Side-chain replacements in a minibinder against bacterial glutaredoxin

This site on bacterial glutaredoxin poses a mixed chemical problem. Aliphatic side chains and a tryptophan lie among serines, glutamines, an arginine and exposed backbone, so a binder must cover nonpolar surface while leaving polar groups with hydrogen-bond partners or access to water.

Target sequence: MNHIEIYSTNQCPWCNRAKSLLQAKGLDYEEIDVSSDQARLVEMVERSGRRTVPQIFIDDIAIGGFNELSKLDLSEIKAKKSANDTHY

Starting binder, 89 residues: MIIKEEKIEVKGRKFTLTVTKEEEDGEYIYEVELVFIDKKGKEIGLAIQFSDKDYNEDSDYSFPSGEKNIEFYMDRYKKIAKNFVKNNQ

Predicted complex (target, then binder):
């Protein structure tokens, strides 16, 4: 079972497109809003090396933003299980 | 290139808001970035990118785009700075 994380803000077009792509494929994900929590922003930058949203991780592997996600073959990814804890 | 820079201060905390404009594949890409020093003394930032063109391909995701909307994103990122200060209190 794969774990998908998206760092995002509200009113972010490419964040919304990334989430819609995952939803269309039936893949669950954890959304991490960095706009009100500086600790999660620091976390995003440390993990990705980037300051832009979105930043997407699959099993702790940095995918990048929407463009990179849209080019991946997600047919073998399985993330239908909800998270059993919350990351903040 | 940087086309706009604004320094802001919220309750003694200093932030820099920078707008850059770059050409990419026949269009201009704007980036609004909020830059600041965190509590550990490390420089950090949060950025969003958008193009100079309006897109009507997806009405559900028709967020403001184009140069006329630079101020929209700057105002939003000023609110983010205020939230960071408030939540750190």
């Amino acid at each position: 079972m794969n774990h998908i994380e998206i760092y995002s803000t509200n009113q972010c077009p490419w964040c919304n497109r990334a989430k819609s792509l995952l939803q269309a494929k039936g893949l669950d994900y954890e959304e991490i809003d960095v706009s009100s929590d500086q600790a999660r922003l620091v976390e995003m930058v440390e993990r990705s090396g980037r300051r832009t949203v979105p930043q997407i991780f699959i099993d702790d592997i940095a995918i990048g933003g929407f463009n990179e996600l849209s080019k991946l073959d997600l047919s073998e990814i399985k993330a239908k299980k909800s998270a059993n804890d919350t990351h903040y | 290139m940087i086309i706009k820079e604004e320094k802001i201060e919220v309750k003694g905390r200093k932030f820099t808001l920078t707008v850059t404009k770059e050409e990419e594949d026949g269009e201009y890409i704007y980036e609004v970035e909020l830059v600041f020093i965190d509590k550990k003394g490390k420089e950090i930032g949060l950025a969003i990118q958008f193009s100079d063109k309006d897109y009507n391909e997806d009405s559900d995701y028709s967020f403001p785009s184009g140069e006329k909307n630079i101020e929209f994103y700057m105002d939003r990122y000023k609110k983010i700075a205020k939230n960071f200060v408030k939540n750190n209190q």

All structures and binding effects described here come from calculation, not experiment. Each candidate is made from the current lead, initially the starting binder, and is compared with it. Replacements are always in the binder.

(1) Isoleucine 48 to leucine leaves predicted binding about the same. On the binder's fourth strand, Ile48 rests against target Cys12, whereas leucine only grazes target Gln11 and Val53. A new salt bridge between binder Asp54 and target Arg17 may offset the looser fit. The replacement is not kept.

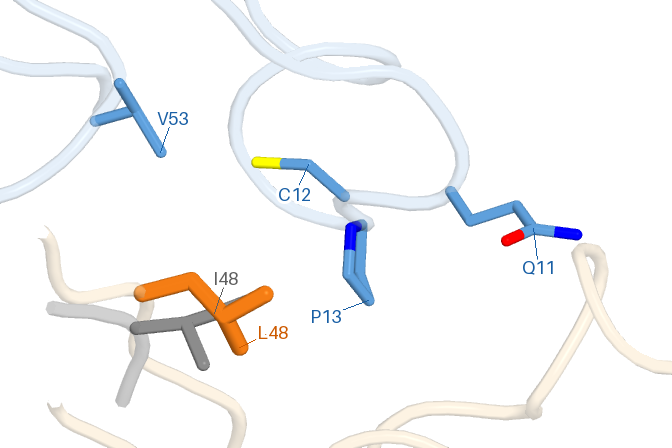
Isoleucine 48 (gray) to leucine (orange), with target Gln11, Cys12, Pro13 and Val53 in blue. The close-ups each come from a single predicted structure, whose polar contacts are dashed; the text goes by what most predictions agree on, which may be fewer bonds.

(2) Isoleucine 44 to leucine, with asparagine 83 to glycine, is predicted to impair binding. Ile44, on the fourth strand, lies against target Leu41, Val42 and Val45, and leucine retains only Val42. Glycine gives up a light contact with target Ser35 and may destabilize the binder's helix. Either replacement could be responsible.

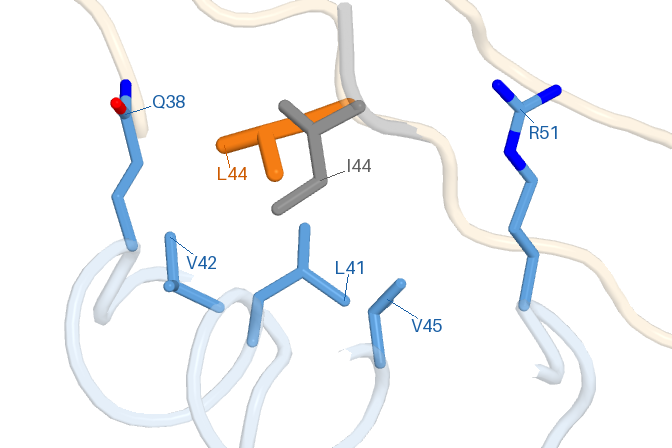
Isoleucine 44 to leucine, with target Leu41, Val42 and Val45.

(3) With leucine 46 to valine and arginine 76 to leucine, the modelled interface deteriorates sharply. In the current lead, Leu46 reaches from the fourth strand to target Val34 and Leu41, and helical Arg76 hydrogen-bonds to target Gln11. Valine has less reach and a leucine side chain cannot hydrogen-bond, but the candidate has no reliable bound structure in which to examine either effect.

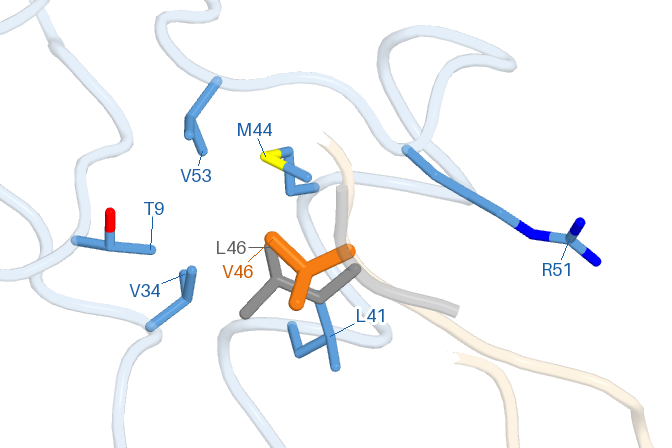
Leucine 46 to valine, with target Thr9, Val34, Leu41 and Val53.

(4) Leucine 46 to proline, with phenylalanine 63 to methionine, is strongly disfavored by the calculation. The binder can no longer be placed with confidence. Its loop residue Phe63 has no lasting target contact, so suspicion falls on proline, which lacks both leucine's reach and the backbone NH used in strand pairing, although the two replacements are not tested separately.

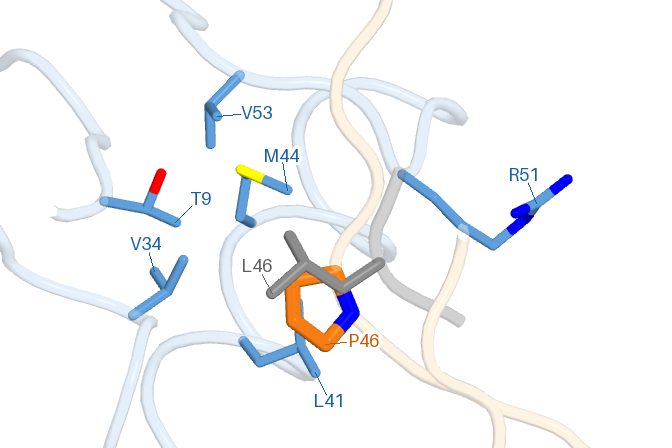
Leucine 46 to proline, with target Val34, Leu41, Met44 and Val53.

(5) Isoleucine 44 to arginine and isoleucine 80 to leucine are together predicted to impair binding severely. Arginine would bring a long, charged side chain toward target Leu41, Val42 and Val45, and leucine would reshape the binder helix's contact with target Ser35. No dependable complex emerges, so both explanations remain inferences.

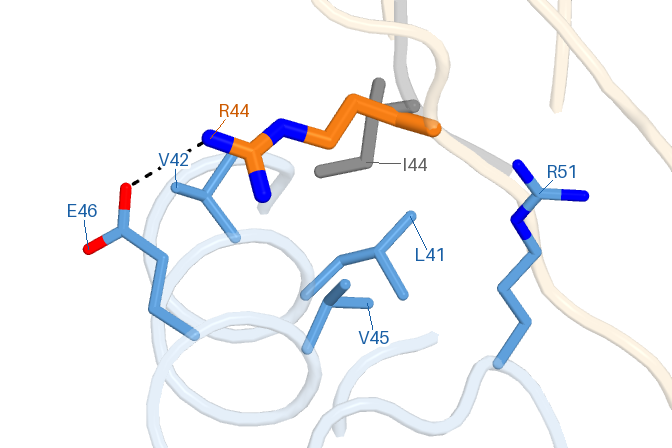
Isoleucine 44 to arginine, with target Leu41, Val42, Val45, Glu46 and Arg51.

(6) Lysine 40 to asparagine is essentially neutral in the calculation. Neither residue engages the target steadily from this binder loop, which probably explains why losing the charge matters little. The current lead stands.

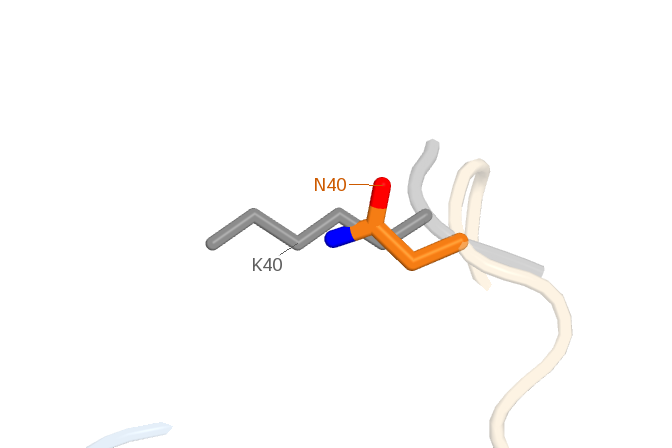
Lysine 40 to asparagine, with no target residue close enough to be drawn.

(7) Asparagine 83 to isoleucine is disfavored by the calculation. On the binder's helix, Asn83 brushes target Ser35, while isoleucine settles against target Ser36. The added contact brings no net benefit, perhaps because a hydrocarbon covers polar groups without replacing their hydrogen bonds to water.

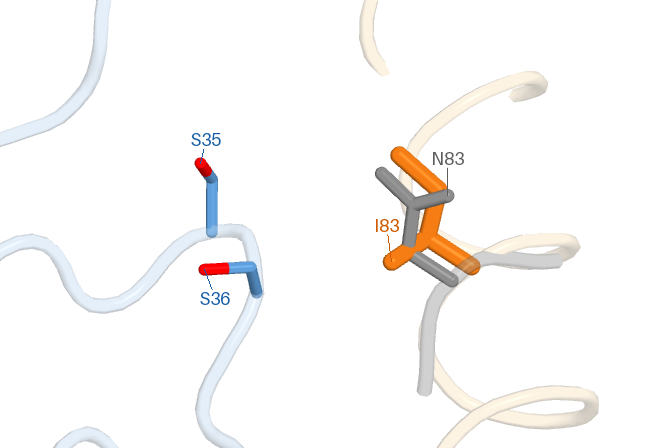
Asparagine 83 to isoleucine, with target Ser35 and Ser36.

(8) Tyrosine 61 to glutamate makes no appreciable difference to predicted binding. This binder loop position has no persistent target contact, whether aromatic or acidic, and the replacement is not carried forward.

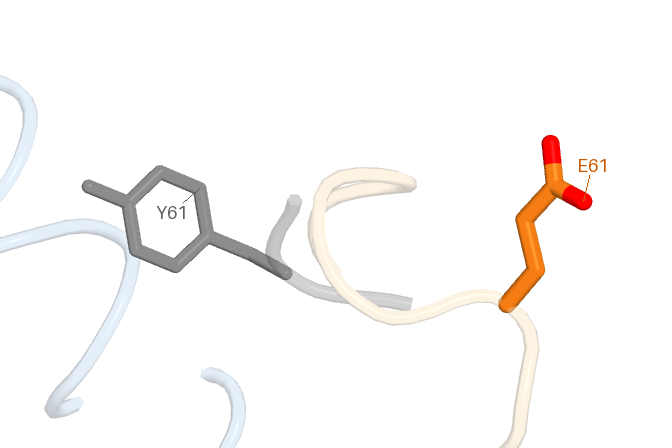
Tyrosine 61 to glutamate, with the old binder laid onto the new pose and no target residue near enough to show.

(9) On changing glutamate 43 to phenylalanine, the modelled interface deteriorates. Glu43, on the binder's fourth strand, forms a salt bridge with target Arg51. The uncharged ring finds no steady partner, which suggests that an acidic group better suits the surroundings of this arginine.

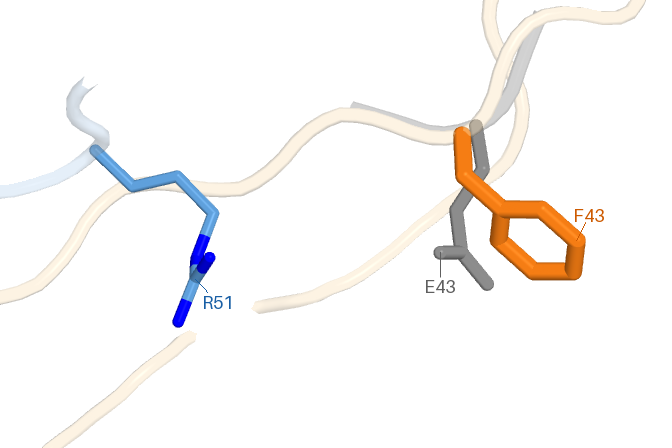
Glutamate 43 to phenylalanine, with target Arg51.

(10) Lysine 42 to alanine, with phenylalanine 84 to methionine, is predicted to impair binding greatly. Alanine removes a salt bridge from the fourth strand to target Glu46. On the binder's helix, Phe84 presses against target Ser35, Gln38 and Leu41, whereas methionine only skims target Val34, Ser35 and Leu41. A flexible chain may cover this surface less well than a flat ring, but the lost charge pair could also contribute.

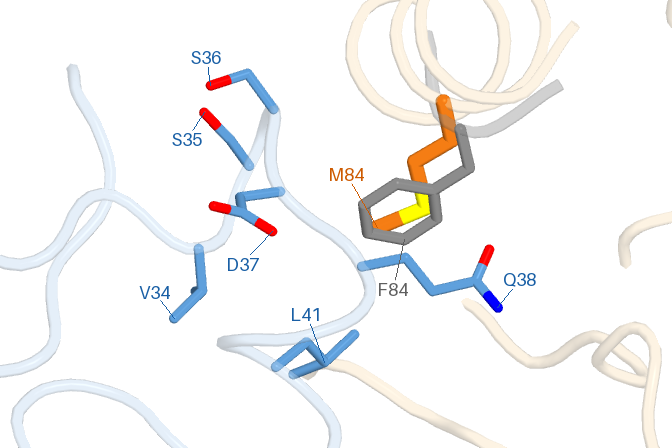
Phenylalanine 84 to methionine, with target Val34, Ser35, Gln38 and Leu41.

(11) Glutamine 49 to aspartate, with phenylalanine 84 to leucine, is disfavored by the calculation. Gln49, on the fourth strand, lies against target Trp14 and Thr52, which the shorter aspartate scarcely reaches. Binder Leu84 meets target Ser36, Asp37 and Gln38 but loses Ser35 and the hydrophobic Leu41. A new hydrogen bond from binder Arg13 to target Gln38, and packing of binder Asn83 and Asn87 against target Ser36, apparently do not compensate.

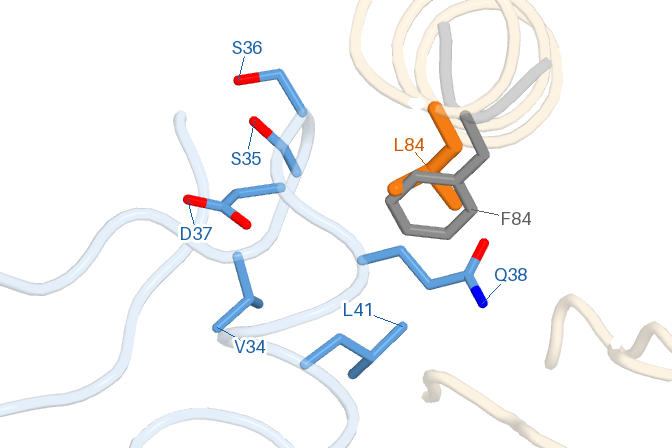
Phenylalanine 84 to leucine, with target Ser35, Ser36, Asp37, Gln38 and Leu41.

(12) With tyrosine 55 to alanine and aspartate 58 to phenylalanine, the modelled interface improves. Neither original loop residue holds a steady target contact, nor does the new alanine. Phe58, however, lies against target Trp14, and binder Leu46 gains contact with target Thr9. Covering the tryptophan with another aromatic ring is a plausible source of the gain, though a contribution from alanine cannot be excluded. Both replacements enter the current lead.

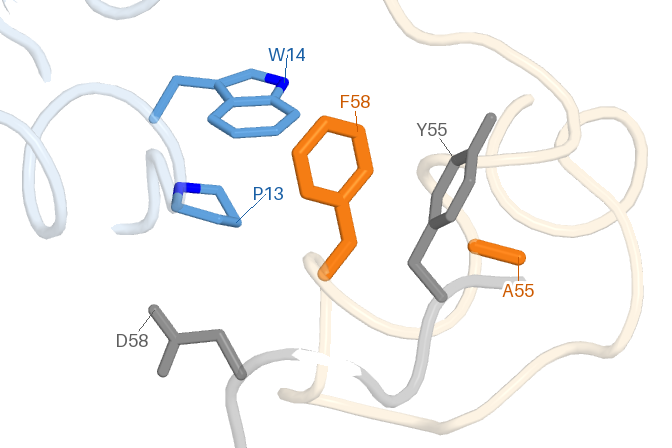
Tyrosine 55 to alanine and aspartate 58 to phenylalanine, with target Pro13 and Trp14 and the old binder laid onto the new pose.

(13) Alanine 47 to leucine is predicted to impair binding severely. On the binder's fourth strand, Ala47 makes backbone-to-backbone hydrogen bonds with target Arg51 and Val53 and sits against target Thr52. The candidate yields no trustworthy bound arrangement. Such close pairing probably leaves too little room for leucine, whose bulk would force the backbones apart.

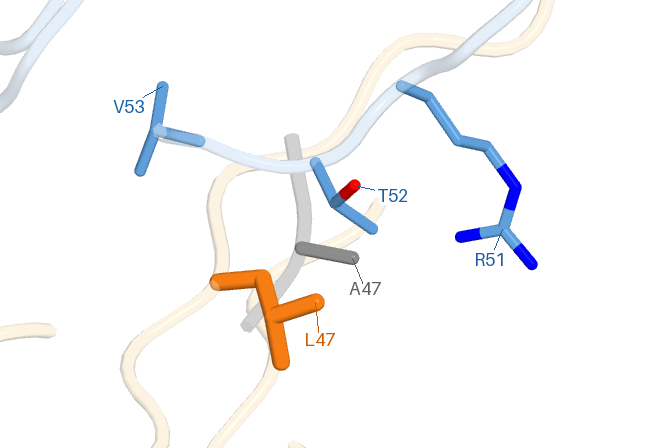
Alanine 47 to leucine, with target Arg51, Thr52 and Val53.

(14) When glutamate 33 to aspartate is combined with asparagine 88 to lysine, the modelled interface deteriorates. On the third strand, Asp33 preserves the salt bridge to target Arg51 and also packs against it, as binder Ala47 now does. Near the binder's end, Lys88 loses a faint contact with target Gln38. Binder Phe58 also parts from target Trp14, and binder Phe84 from target Ser36, so the cost may lie in a shifted fit.

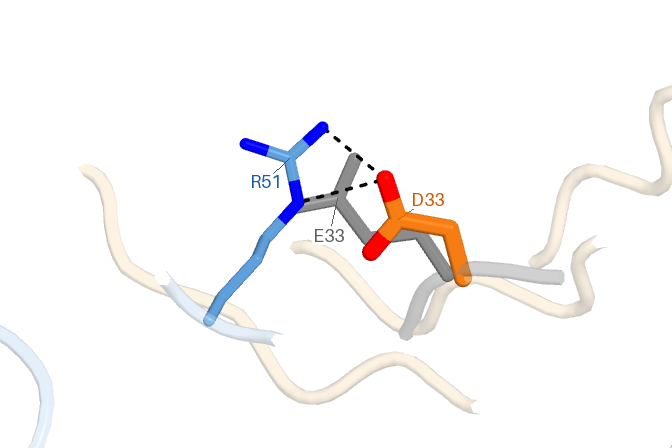
Glutamate 33 to aspartate, with target Arg51.

(15) Phenylalanine 36 to glutamine, with aspartate 54 to phenylalanine, is heavily disfavored by the calculation. In the current lead, Phe36 on the third strand covers target Gln38 and Leu41, and loop residue Asp54 adjoins target Trp14. Glutamine would remove nonpolar cover from the leucine, and another ring might crowd the tryptophan, but the candidate's placement is too uncertain to tell.

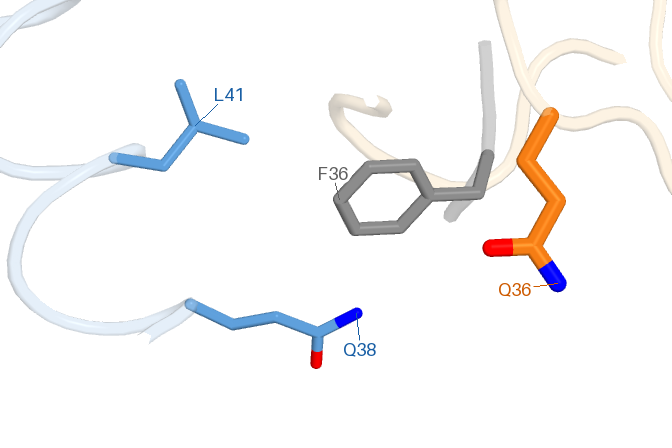
Phenylalanine 36 to glutamine, with target Gln38 and Leu41.

(16) Isoleucine 44 to threonine is predicted to improve binding. Isoleucine packs against target Leu41, Val42 and Val45, while threonine makes only glancing contact with target Val42, Val45 and Arg51. The contacts do not explain the gain. Possibly a smaller side chain that is still beta-branched preserves the strand while letting its neighbors settle. This candidate becomes the current lead.

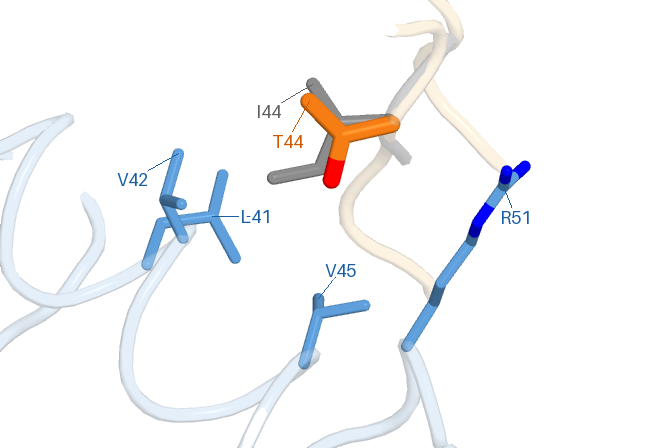
Isoleucine 44 to threonine, with target Leu41, Val42, Val45 and Arg51.

(17) Aspartate 38 to leucine is disfavored by the calculation. On the binder's third strand, Asp38 lightly touches target Gln38 and Val42, and leucine packs more fully against the valine. Binder Asn87 gains a hydrogen bond to the backbone of target Ser36, but binder Gln89 loses hydrogen bonds to target Ser36 and Gln38 and its contact with target Asp37. These losses may outweigh the new packing.

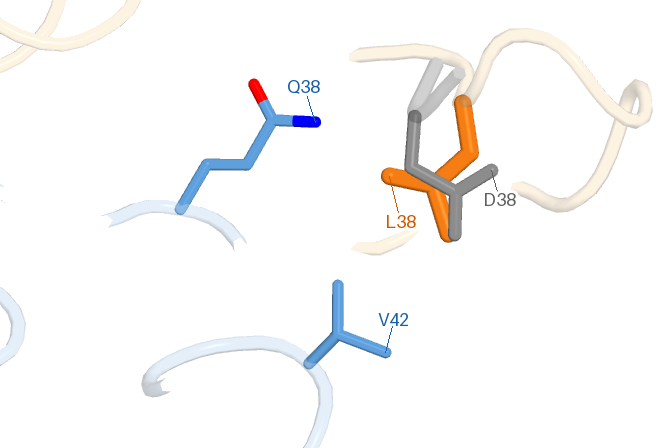
Aspartate 38 to leucine, with target Gln38 and Val42.

The best design by prediction is candidate 16, which carries tyrosine 55 to alanine, aspartate 58 to phenylalanine and isoleucine 44 to threonine. Its interface is modelled with confidence.

Final sequence: MIIKEEKIEVKGRKFTLTVTKEEEDGEYIYEVELVFIDKKGKETGLAIQFSDKDANEFSDYSFPSGEKNIEFYMDRYKKIAKNFVKNNQ

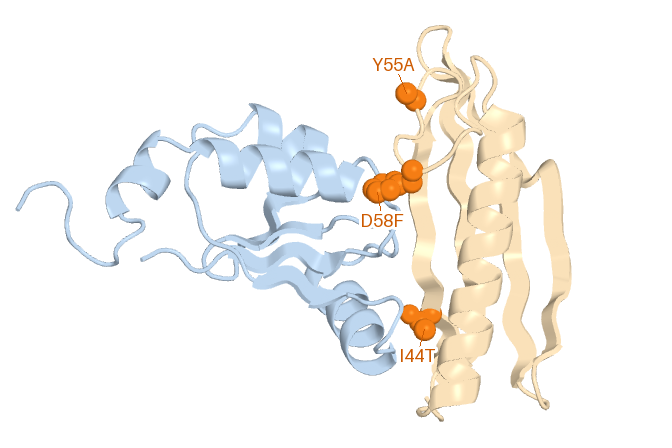
The final complex, with the target pale blue, the binder pale orange and the side chains that differ from the start as orange spheres.

The predictions favor a binder strand that pairs with the backbone of target Arg51 and Val53, with a small residue, alanine, at binder position 47. Around target Leu41 they favor retaining the large nonpolar binder residues Phe36, Leu46 and Phe84, although the evidence for each comes from paired replacements. Binder position 44 does better with threonine than with isoleucine. Phenylalanine at binder position 58, introduced with Ala55, extends coverage toward target Pro13 and Trp14. In the final model it rests on the proline, while binder Asp54 meets the tryptophan.

At the polar margins, the favored binder keeps Glu33 and Glu43 beside target Arg51, the first making a salt bridge and the second, in the final model, a hydrogen bond through its backbone. Binder Arg76 hydrogen-bonds to target Gln11, and binder Gln89 to target Ser36 and Gln38. The predictions argue against bulk at binder position 47 and against the hydrophobic replacements tried at binder positions 38, 43 and 83, even where they add contact.